# Reading a nanobody interface on bacterial ribosomal protein uS11

An aspartate stands out on this patch of the target: an acidic residue at the end of a helix, in a protein otherwise rich in lysine and arginine. Greasy and basic residues lie around it, on helices, a strand and the loop between them. What should a binder place against such a mixed surface?

The target is the small ribosomal subunit protein uS11 from a candidate bacterial phylum, a component of the ribosome's small subunit. The binder is a nanobody, which reaches its target mainly through three loops, CDR1, CDR2 and CDR3. Every structure and every binding outcome described here comes from computation; none has been measured at the bench.

Target sequence: MAATKKAKKADKTKTKAKKRTVTTGVATIQSTFNNTIISITDPEGNVLGQGSPARVGYKGARRSTAFAATKAAIEVAERVIKKYGLKEVKVFVKGPGSGRNAAVKGLDSAGLRITMLADRTPIPHNGCRPRKAPRK

Starting nanobody: QVQLQESGGGLVQSGGSLRLSCAASRNILSFRRMGWYRQAPGNQRELVASIARAGITNYVDSVKGRFTISRDIAENTVYLQMNSLNPEDTAVYYCKGELRRGLLIYDYWGKGTQVTVSS

Computed backbone of the complex, before any changes:
């Protein structure tokens, strides 16, 4: 029964079976009135991880706090950094309030380089240039 | 002004250990990331290890499992524990701190400390 996997005979070849490295990604931060959700994807939109205050132990009204949003962002960033080697993200924020700004700070504090920060991108109009302060 | 000062370098035999220290003139949590870099003669300065404000660490593959970055927030000091040293680790080691100001990141460097590993 040893006629199975001849590929196993390359024992000492340090062949790393398809470890996915994603160095550049997209972070989407959606803040609702009672929650902040952080999704990190690769450039093609495949989800690498999602974070929320609930995942880091916050309940009820505490889930809407800026601090909970920061902790959620750090938690998901750590997972995707360790698993995929993520180094930088383009960040899109939408929804109200301090949760989204706090989540951005969390991503930065986790060591991700933020290469773009955009508030839910508006549809360009005649002569419309996005303001240089991509916030909100 | 931001100042970073390294210490702990020296001469050590292959297989030995050293601990580098980087003392900062300000709260080390004000940096979004701090790290250790090294430069051997004739080479470009390369990352060795880094630690983000949130505590997440990163290492270059050649030192993983041998080197450990850590910090003592109360002492405003970042450390690099270097174990199982070999002659290829010989370099000047620099501490770096990254400060974010708005959308810009400013790099601050220490003076460097020499690490020499003899065979």
């Amino acid at each position: 029964m040893a006629a199975t996997k001849k590929a196993k005979k390359a024992d000492k070849t340090k062949t790393k079976a398809k470890k996915r490295t994603v160095t550049t990604g997209v972070a989407t931060i959606q803040s609702t009135f009672n929650n902040t959700i952080i999704s990190i994807t690769d450039p093609e939109g495949n989800v690498l991880g999602q974070g929320s205050p609930a995942r880091v132990g916050y309940k009820g009204a505490r889930r809407s706090t800026a601090f909970a949003a920061t902790k959620a962002a750090i938690e998901v960033a750590e997972r995707v950094i360790k698993k995929y080697g993520l180094k930088e993200v383009k960040v899109f924020v939408k929804g109200p309030g301090s949760g989204r700004n706090a989540a951005v700070k969390g991503l930065d504090s986790a060591g991700l380089r933020i290469t773009m920060l955009a508030d839910r991108t508006p549809i360009p109009h005649n002569g419309c240039r996005p303001r240089k302060a991509p916030r909100k | 002004q931001v100042q970073l000062q390294e210490s702990g370098g020296g001469l050590v035999q292959s297989g030995g250990s050293l601990r580098l220290s980087c003392a900062a003139s300000r709260n080390i949590l004000s940096f979004r990331r701090m790290g250790w870099y090294r430069q051997a003669p004739g080479n470009q300065r390369e990352l060795v290890a880094s630690i983000a404000r949130a505590g997440i660490t990163n290492y270059v593959d050649s030192v993983k499992g041998r080197f450990t970055i850590s910090r003592d927030i109360a002492e405003n000091t970042v450390y690099l524990q270097m174990n199982s040293l070999n002659p290829e680790d010989t370099a000047v080691y620099y501490c770096k701190g990254e400060l974010r100001r708005g959308l810009l990141i400013y790099d601050y460097w220490g003076k460097g400390t020499q690490v020499t590993v003899s065979s």

Residues are numbered sequentially along each chain as shown, not by an antibody scheme. The aspartate is Asp108. Each round makes one edit to the reference, the best design so far, and an edit is kept only if it outranks that reference.

## CDR3 and CDR2 facing the helices

What happens when Arg100 in the binder's CDR3 becomes lysine, Arg100→Lys? The edit ranks lower, so the starting design remains the reference. The model finds no trustworthy placement for either version, so contacts cannot explain the result. Both side chains are positively charged, but they differ in shape and in how they form hydrogen bonds.

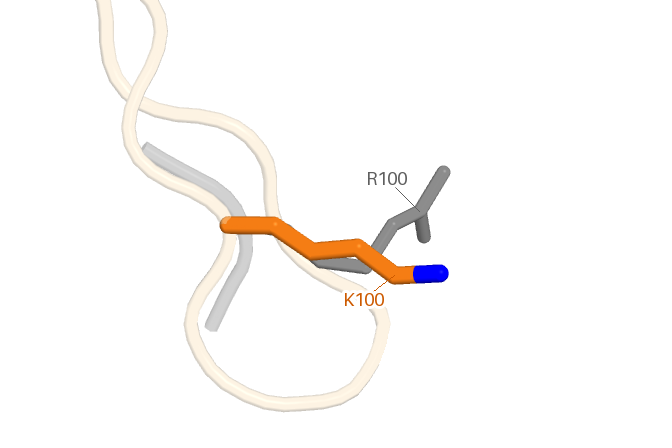
Close-up of Arg100→Lys, with the old side chain gray, the new one orange and the old binder laid onto the new pose; target residues would be blue, but none is close enough to be drawn. Only one of the repeated predictions is pictured each time, with dashes for its possible hydrogen bonds; the text counts only contacts that most of the models share.

And if Ile56 in CDR2 becomes arginine, Ile56→Arg? The edit is predicted to diminish binding, and the reference is unchanged. It swaps a greasy side chain for a long, charged one, but again neither version has a dependable pose, so the cause stays open.

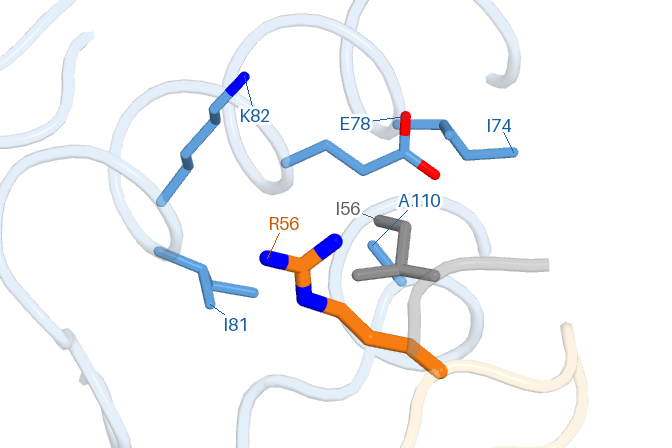
Close-up of Ile56→Arg, with target residues Ile74, Glu78, Ile81, Lys82 and Ala110.

What does one extra carbon do two positions along CDR2, in Asn58→Gln? The modelled interface improves greatly, and this version becomes the reference. Asparagine had no reliable contact to report; glutamine now rests against the target's Ile81. Both carry the same amide group, so the longer reach of glutamine is the likely difference.

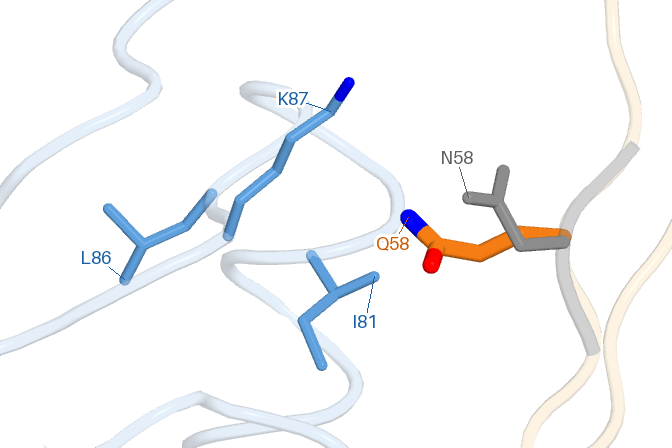
Close-up of Asn58→Gln, with target residues Ile81, Leu86 and Lys87.

## CDR1 beside the aspartate

Can CDR1 do without the charge at position 32, as in Arg32→Thr? By the score the edit is far inferior, and the reference stands. In the reference, the binder's Arg32 lies against the target's Asp108 and forms a salt bridge with it, while its side chain also hydrogen-bonds to the backbone of Gly111 and Leu112. With threonine, the confident pose disappears. Threonine is short and uncharged, so it probably cannot replace that pairing with an acid.

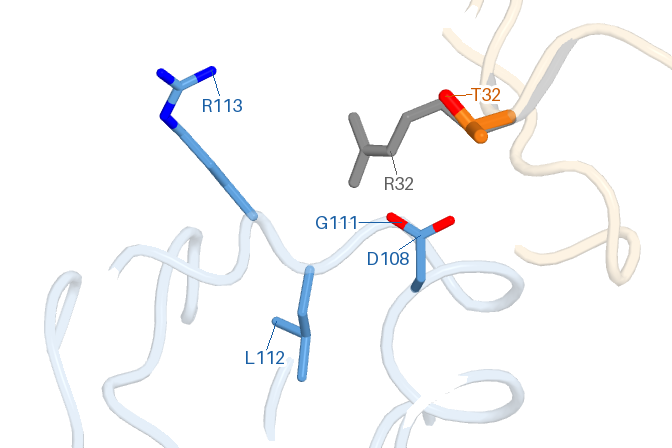
Close-up of Arg32→Thr, the variant laid onto the earlier design's pose, with target residues Asp108, Gly111, Leu112 and Arg113.

## CDR3 over the loop and strand

What if a greasy residue in CDR3 becomes a small polar one, Ile105→Thr? The modelled interaction gets stronger, and the edit is carried forward. Isoleucine only grazed the target's Arg113, whereas threonine sits firmly against it. Nearby, the binder's Arg32 also comes to rest on Arg113, and Leu103 gains contact with Ile114 and Thr115. Farther off, the binder's Lys64 no longer lies near the like-charged Lys19 of the target. A polar side chain may suit the charged Arg113 better, though the other changes could contribute.

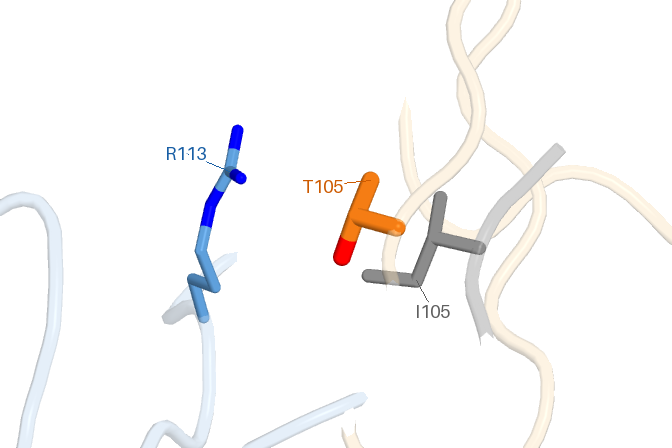
Close-up of Ile105→Thr, with target residue Arg113.

Does the same position accept a large aromatic ring, Thr105→Tyr? It ranks higher again, and tyrosine enters the reference. The binder shifts in its pose: Tyr105 keeps the contact with Arg113, adds one with Ile114, and its side chain hydrogen-bonds to the backbone of Ile114. Arg32 gives up its contact with Arg113. Tyrosine combines a broad ring with a polar hydroxyl, which plausibly suits a spot that is partly charged and partly greasy.

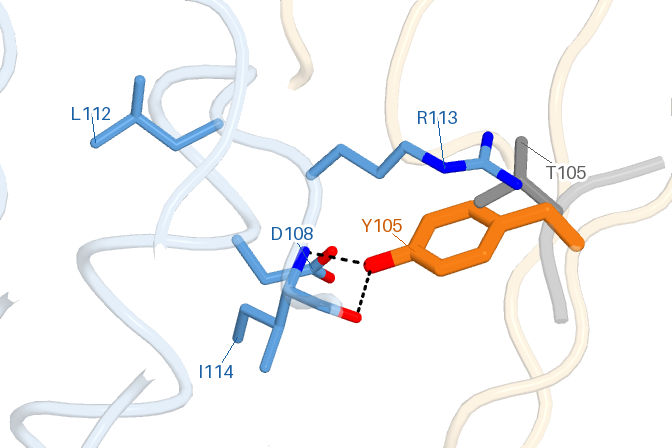
Close-up of Thr105→Tyr, with target residues Asp108, Leu112, Arg113 and Ile114.

How much does the size of the neighbouring greasy residue matter, in Leu103→Val? The edit is predicted to diminish binding, and leucine stays in the reference. Leu103 of the binder nestles against the target's Ile114 and Met116; valine keeps no lasting contact, and the pose moves. Valine is just as greasy but shorter, so it may not fill the same space.

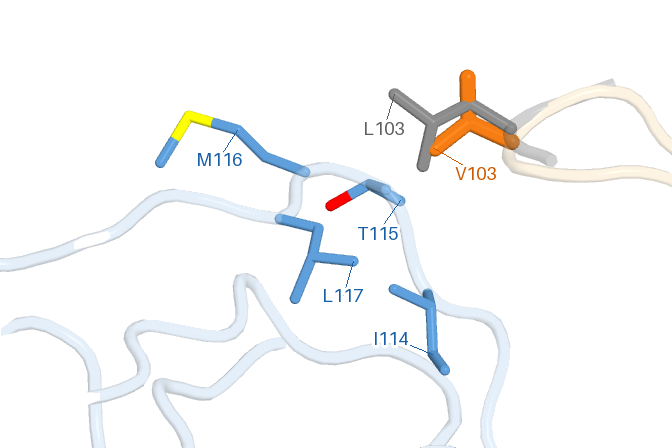
Close-up of Leu103→Val, with target residues Ile114, Thr115, Met116 and Leu117.

Could a positive charge replace the ring, in Tyr105→Arg? The modelled interface deteriorates badly, and the reference is kept. The contacts of Tyr105 with Arg113 and Ile114 go, along with the confident pose itself. Two arginines repel each other, so a positive side chain facing the target's Arg113 is a likely problem.

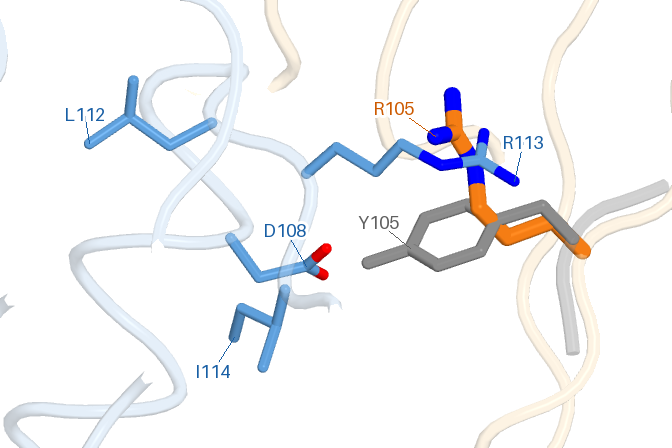
Close-up of Tyr105→Arg, the variant laid onto the earlier design's pose, with target residues Asp108, Leu112, Arg113 and Ile114.

## CDR3 and CDR2 from the aspartate to the strand

Now that the reference has a defined pose, how does Arg100→Lys fare on it? It ranks lower here too, and arginine remains. The binder's Arg100 rests on the target's Asp108 and forms a salt bridge with it. Lysine keeps the contact but not the salt bridge, and Leu103 loses its hold on Met116. Lysine has the right charge, yet its single amine seems a poorer match for the acid here.

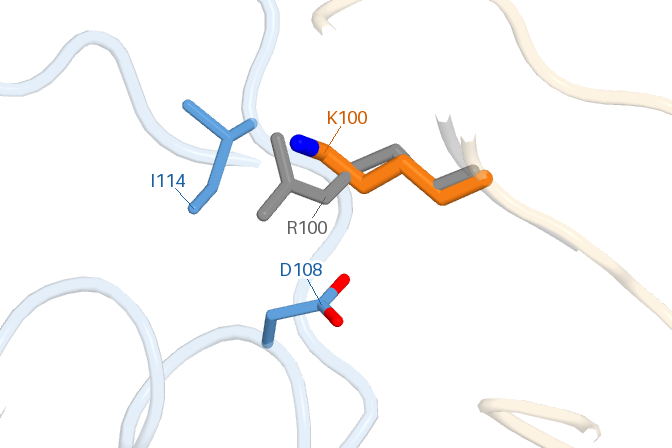
Close-up of Arg100→Lys on the later reference, with target residues Asp108 and Ile114.

What if the leucine in CDR3 becomes an acid, Leu103→Asp? By the score this is inferior, and the reference does not change. The contacts with Ile114 and Met116 vanish and the pose shifts. Arg100 also loses both its contact and its salt bridge with Asp108. A charged side chain is a poor partner for two greasy residues, which probably accounts for part of the loss.

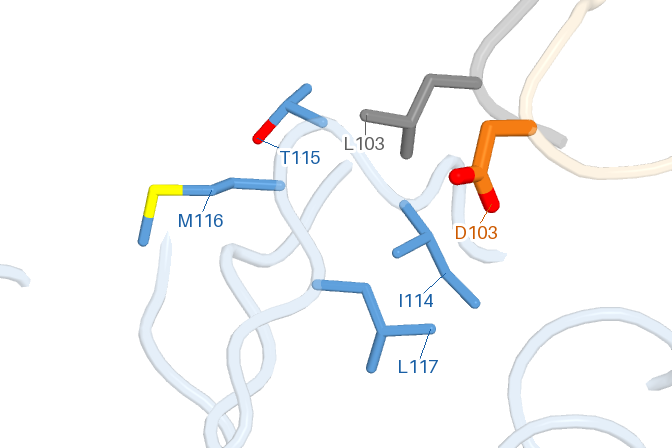
Close-up of Leu103→Asp, with target residues Ile114, Thr115, Met116 and Leu117.

What remains if CDR2 gives up its greasy side chain, Ile56→Gly? The modelled interaction gets much weaker, and isoleucine stays. Ile56 lies against the target's Glu78 and Ala110; glycine keeps only a slight touch on Glu78. The pose moves, the hydrogen bond from the backbone of Thr57 to Lys82 is lost, and so is the contact between Gln58 and Ile81. Glycine has no side chain to cover this surface, a likely reason for the drop.

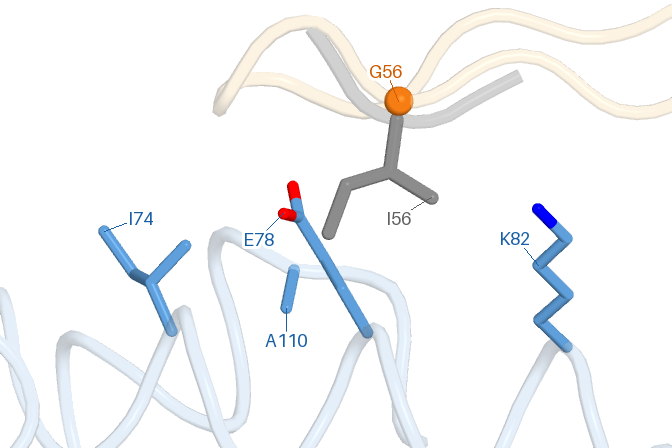
Close-up of Ile56→Gly, with target residues Ile74, Glu78, Lys82 and Ala110.

What if the charge facing the aspartate is reversed, Arg100→Asp? The edit ranks far lower, and the reference holds. The salt bridge gives way to two negative charges close together, the binder's Asp100 and the target's Asp108. Tyr105 gains a hydrogen bond to Asp108, but the backbone of Thr57 loses its bond to Lys82. Repulsion between like charges is the simplest reading.

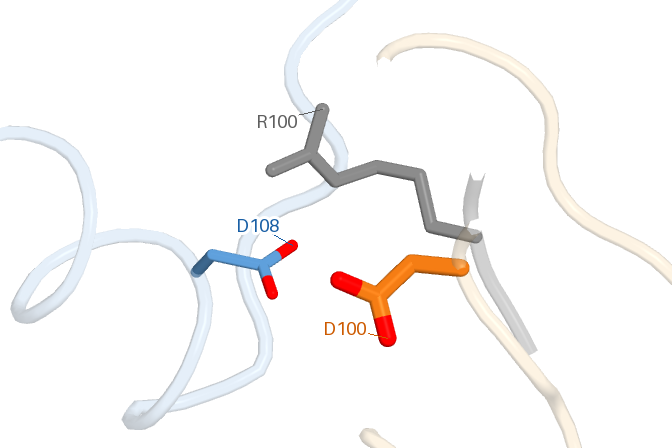
Close-up of Arg100→Asp, the old binder laid onto the new pose, with target residue Asp108.

And if that charge is removed instead, Arg100→Leu? It is predicted to diminish binding severely, so arginine is retained. Leucine merely brushes Asp108, the pose shifts, and Leu103 loses both Ile114 and Met116. A greasy side chain cannot form a salt bridge, which fits the result.

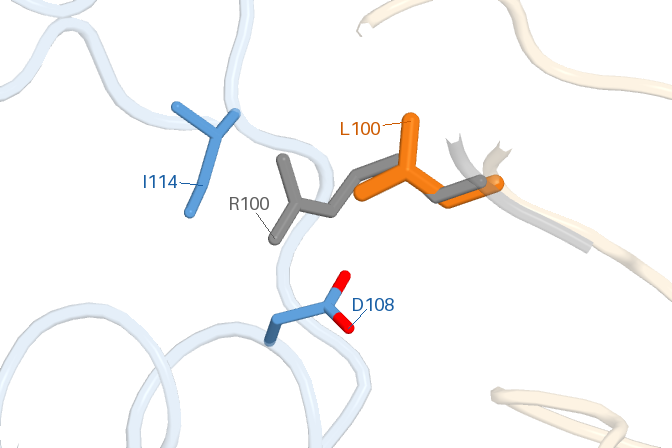
Close-up of Arg100→Leu, with target residues Asp108 and Ile114.

Is any large aromatic good enough at position 105, as Tyr105→Trp asks? By the score it is far inferior, and tyrosine stays. Tryptophan still meets Arg113 but loses Ile114 and the hydrogen bond to its backbone. The pose shifts: Arg100 no longer rests on Asp108, and Leu103 loses Ile114 and Met116. The binder's Glu98 gains a salt bridge with Arg113, but Arg32 and Lys96 now bring like charges near that same residue. Tryptophan is bulkier and lacks the hydroxyl, so either difference may matter.

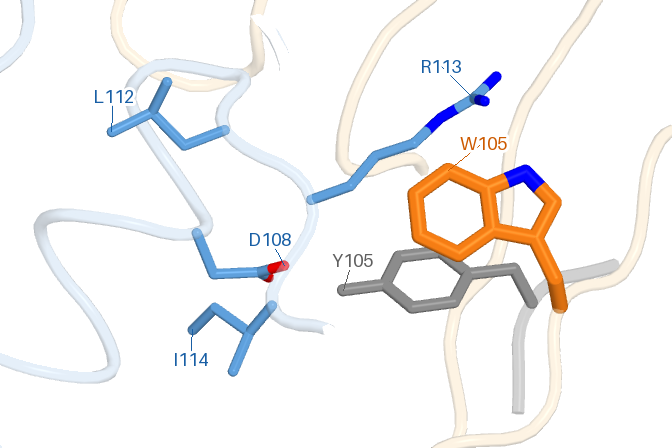
Close-up of Tyr105→Trp, with target residues Asp108, Leu112, Arg113 and Ile114.

## The small residues of CDR2

Can a single methyl group matter, as in Ala52→Gly? The modelled interface deteriorates sharply, and the reference is unchanged. Ala52 of the binder sits against the target's Ala110; with glycine, no confident pose survives. The lost methyl contact is small, so the added flexibility of glycine may also play a part.

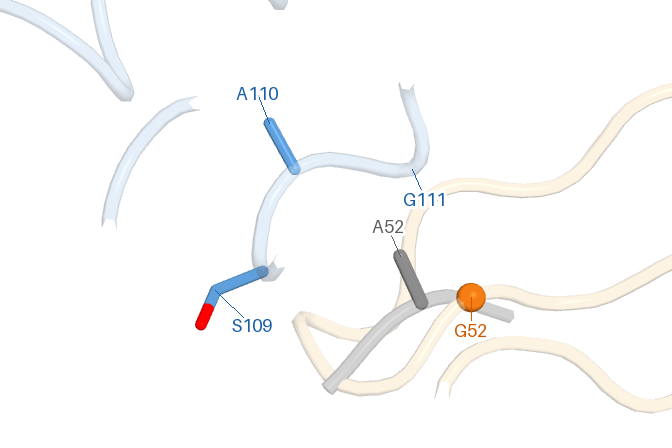
Close-up of Ala52→Gly, with target residues Ser109, Ala110 and Gly111.

Does the same trim work two residues on, in Ala54→Gly? It ranks far lower, and alanine stays. Ala54 touches the target's Ile74 and Ser109, and its backbone hydrogen-bonds with that of Ser109. The glycine version has no dependable pose. Glycine could in principle make the same backbone bond, so a looser loop is one possible cause.

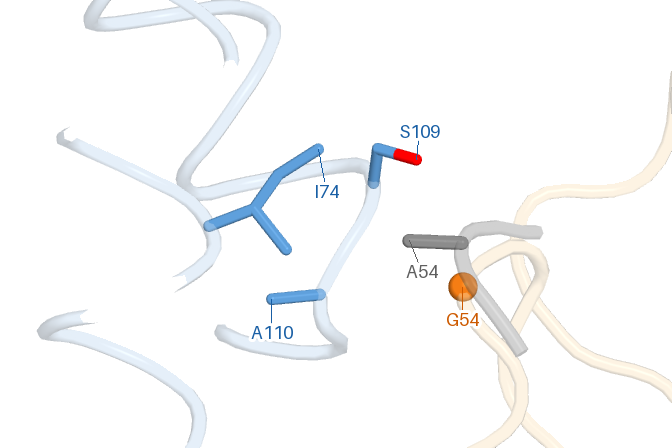
Close-up of Ala54→Gly, with target residues Ile74, Ser109 and Ala110.

What about going larger there, with Ala54→Lys? The modelled interaction gets far weaker, and the reference stands. Once more the confident pose is gone, along with the contacts to Ile74 and Ser109. A long, charged side chain probably does not suit a place where alanine sits so close to the target.

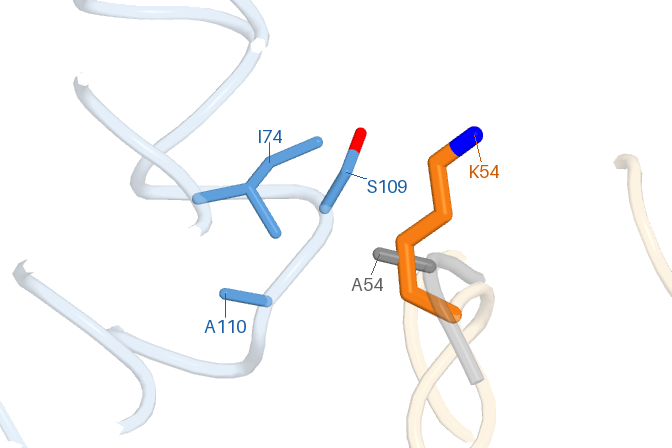
Close-up of Ala54→Lys, with target residues Ile74, Ser109 and Ala110.

## The whole interface

The best design overall is the reference that carries Asn58→Gln and Ile105→Tyr, the latter reached by way of threonine. It ranks far above the starting design, and its predicted pose is confident.

Final nanobody: QVQLQESGGGLVQSGGSLRLSCAASRNILSFRRMGWYRQAPGNQRELVASIARAGITQYVDSVKGRFTISRDIAENTVYLQMNSLNPEDTAVYYCKGELRRGLLYYDYWGKGTQVTVSS

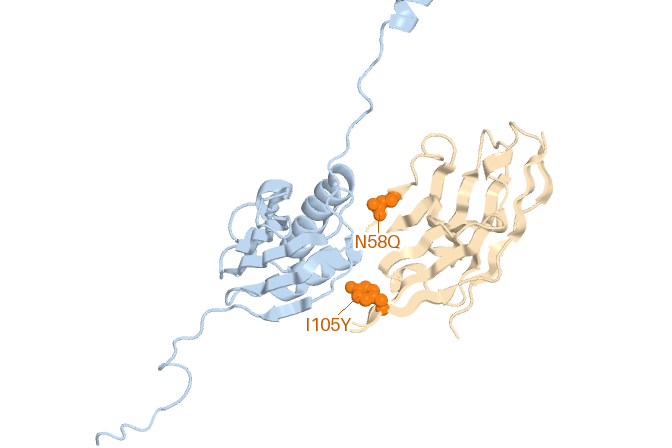
The whole final complex, with the target pale blue, the binder pale orange and the side chains that differ from the start shown as orange spheres.

## What this target wants from a binder

The predictions favor positive charge around the target's Asp108. Arginine is the best choice tried at binder position 100, ahead of lysine, leucine and aspartate, and Arg32 is strongly preferred to threonine. Arg53 also forms a salt bridge with Asp108 in the final model, but no edit tests it.

Against Ile114 and Met116, they favor leucine at position 103 over the shorter valine or a charged aspartate. At position 105, tyrosine does best: it meets both Arg113 and Ile114, while arginine and tryptophan fall far behind.

Along the helices, CDR2 is expected to do best with a greasy isoleucine at 56, glutamine reaching Ile81 from 58, and alanine at 52 and 54. Glycine fares badly at 52, 54 and 56, and lysine does no better at 54. The case against arginine at 56 is less clear, since it was tried only before a confident pose existed.

The things to avoid, then, are an acid facing Asp108, added positive charge facing Arg113, and lost or mismatched side chains where the binder sits close. Several edits also moved the whole pose, so their effects cannot be pinned on one contact alone.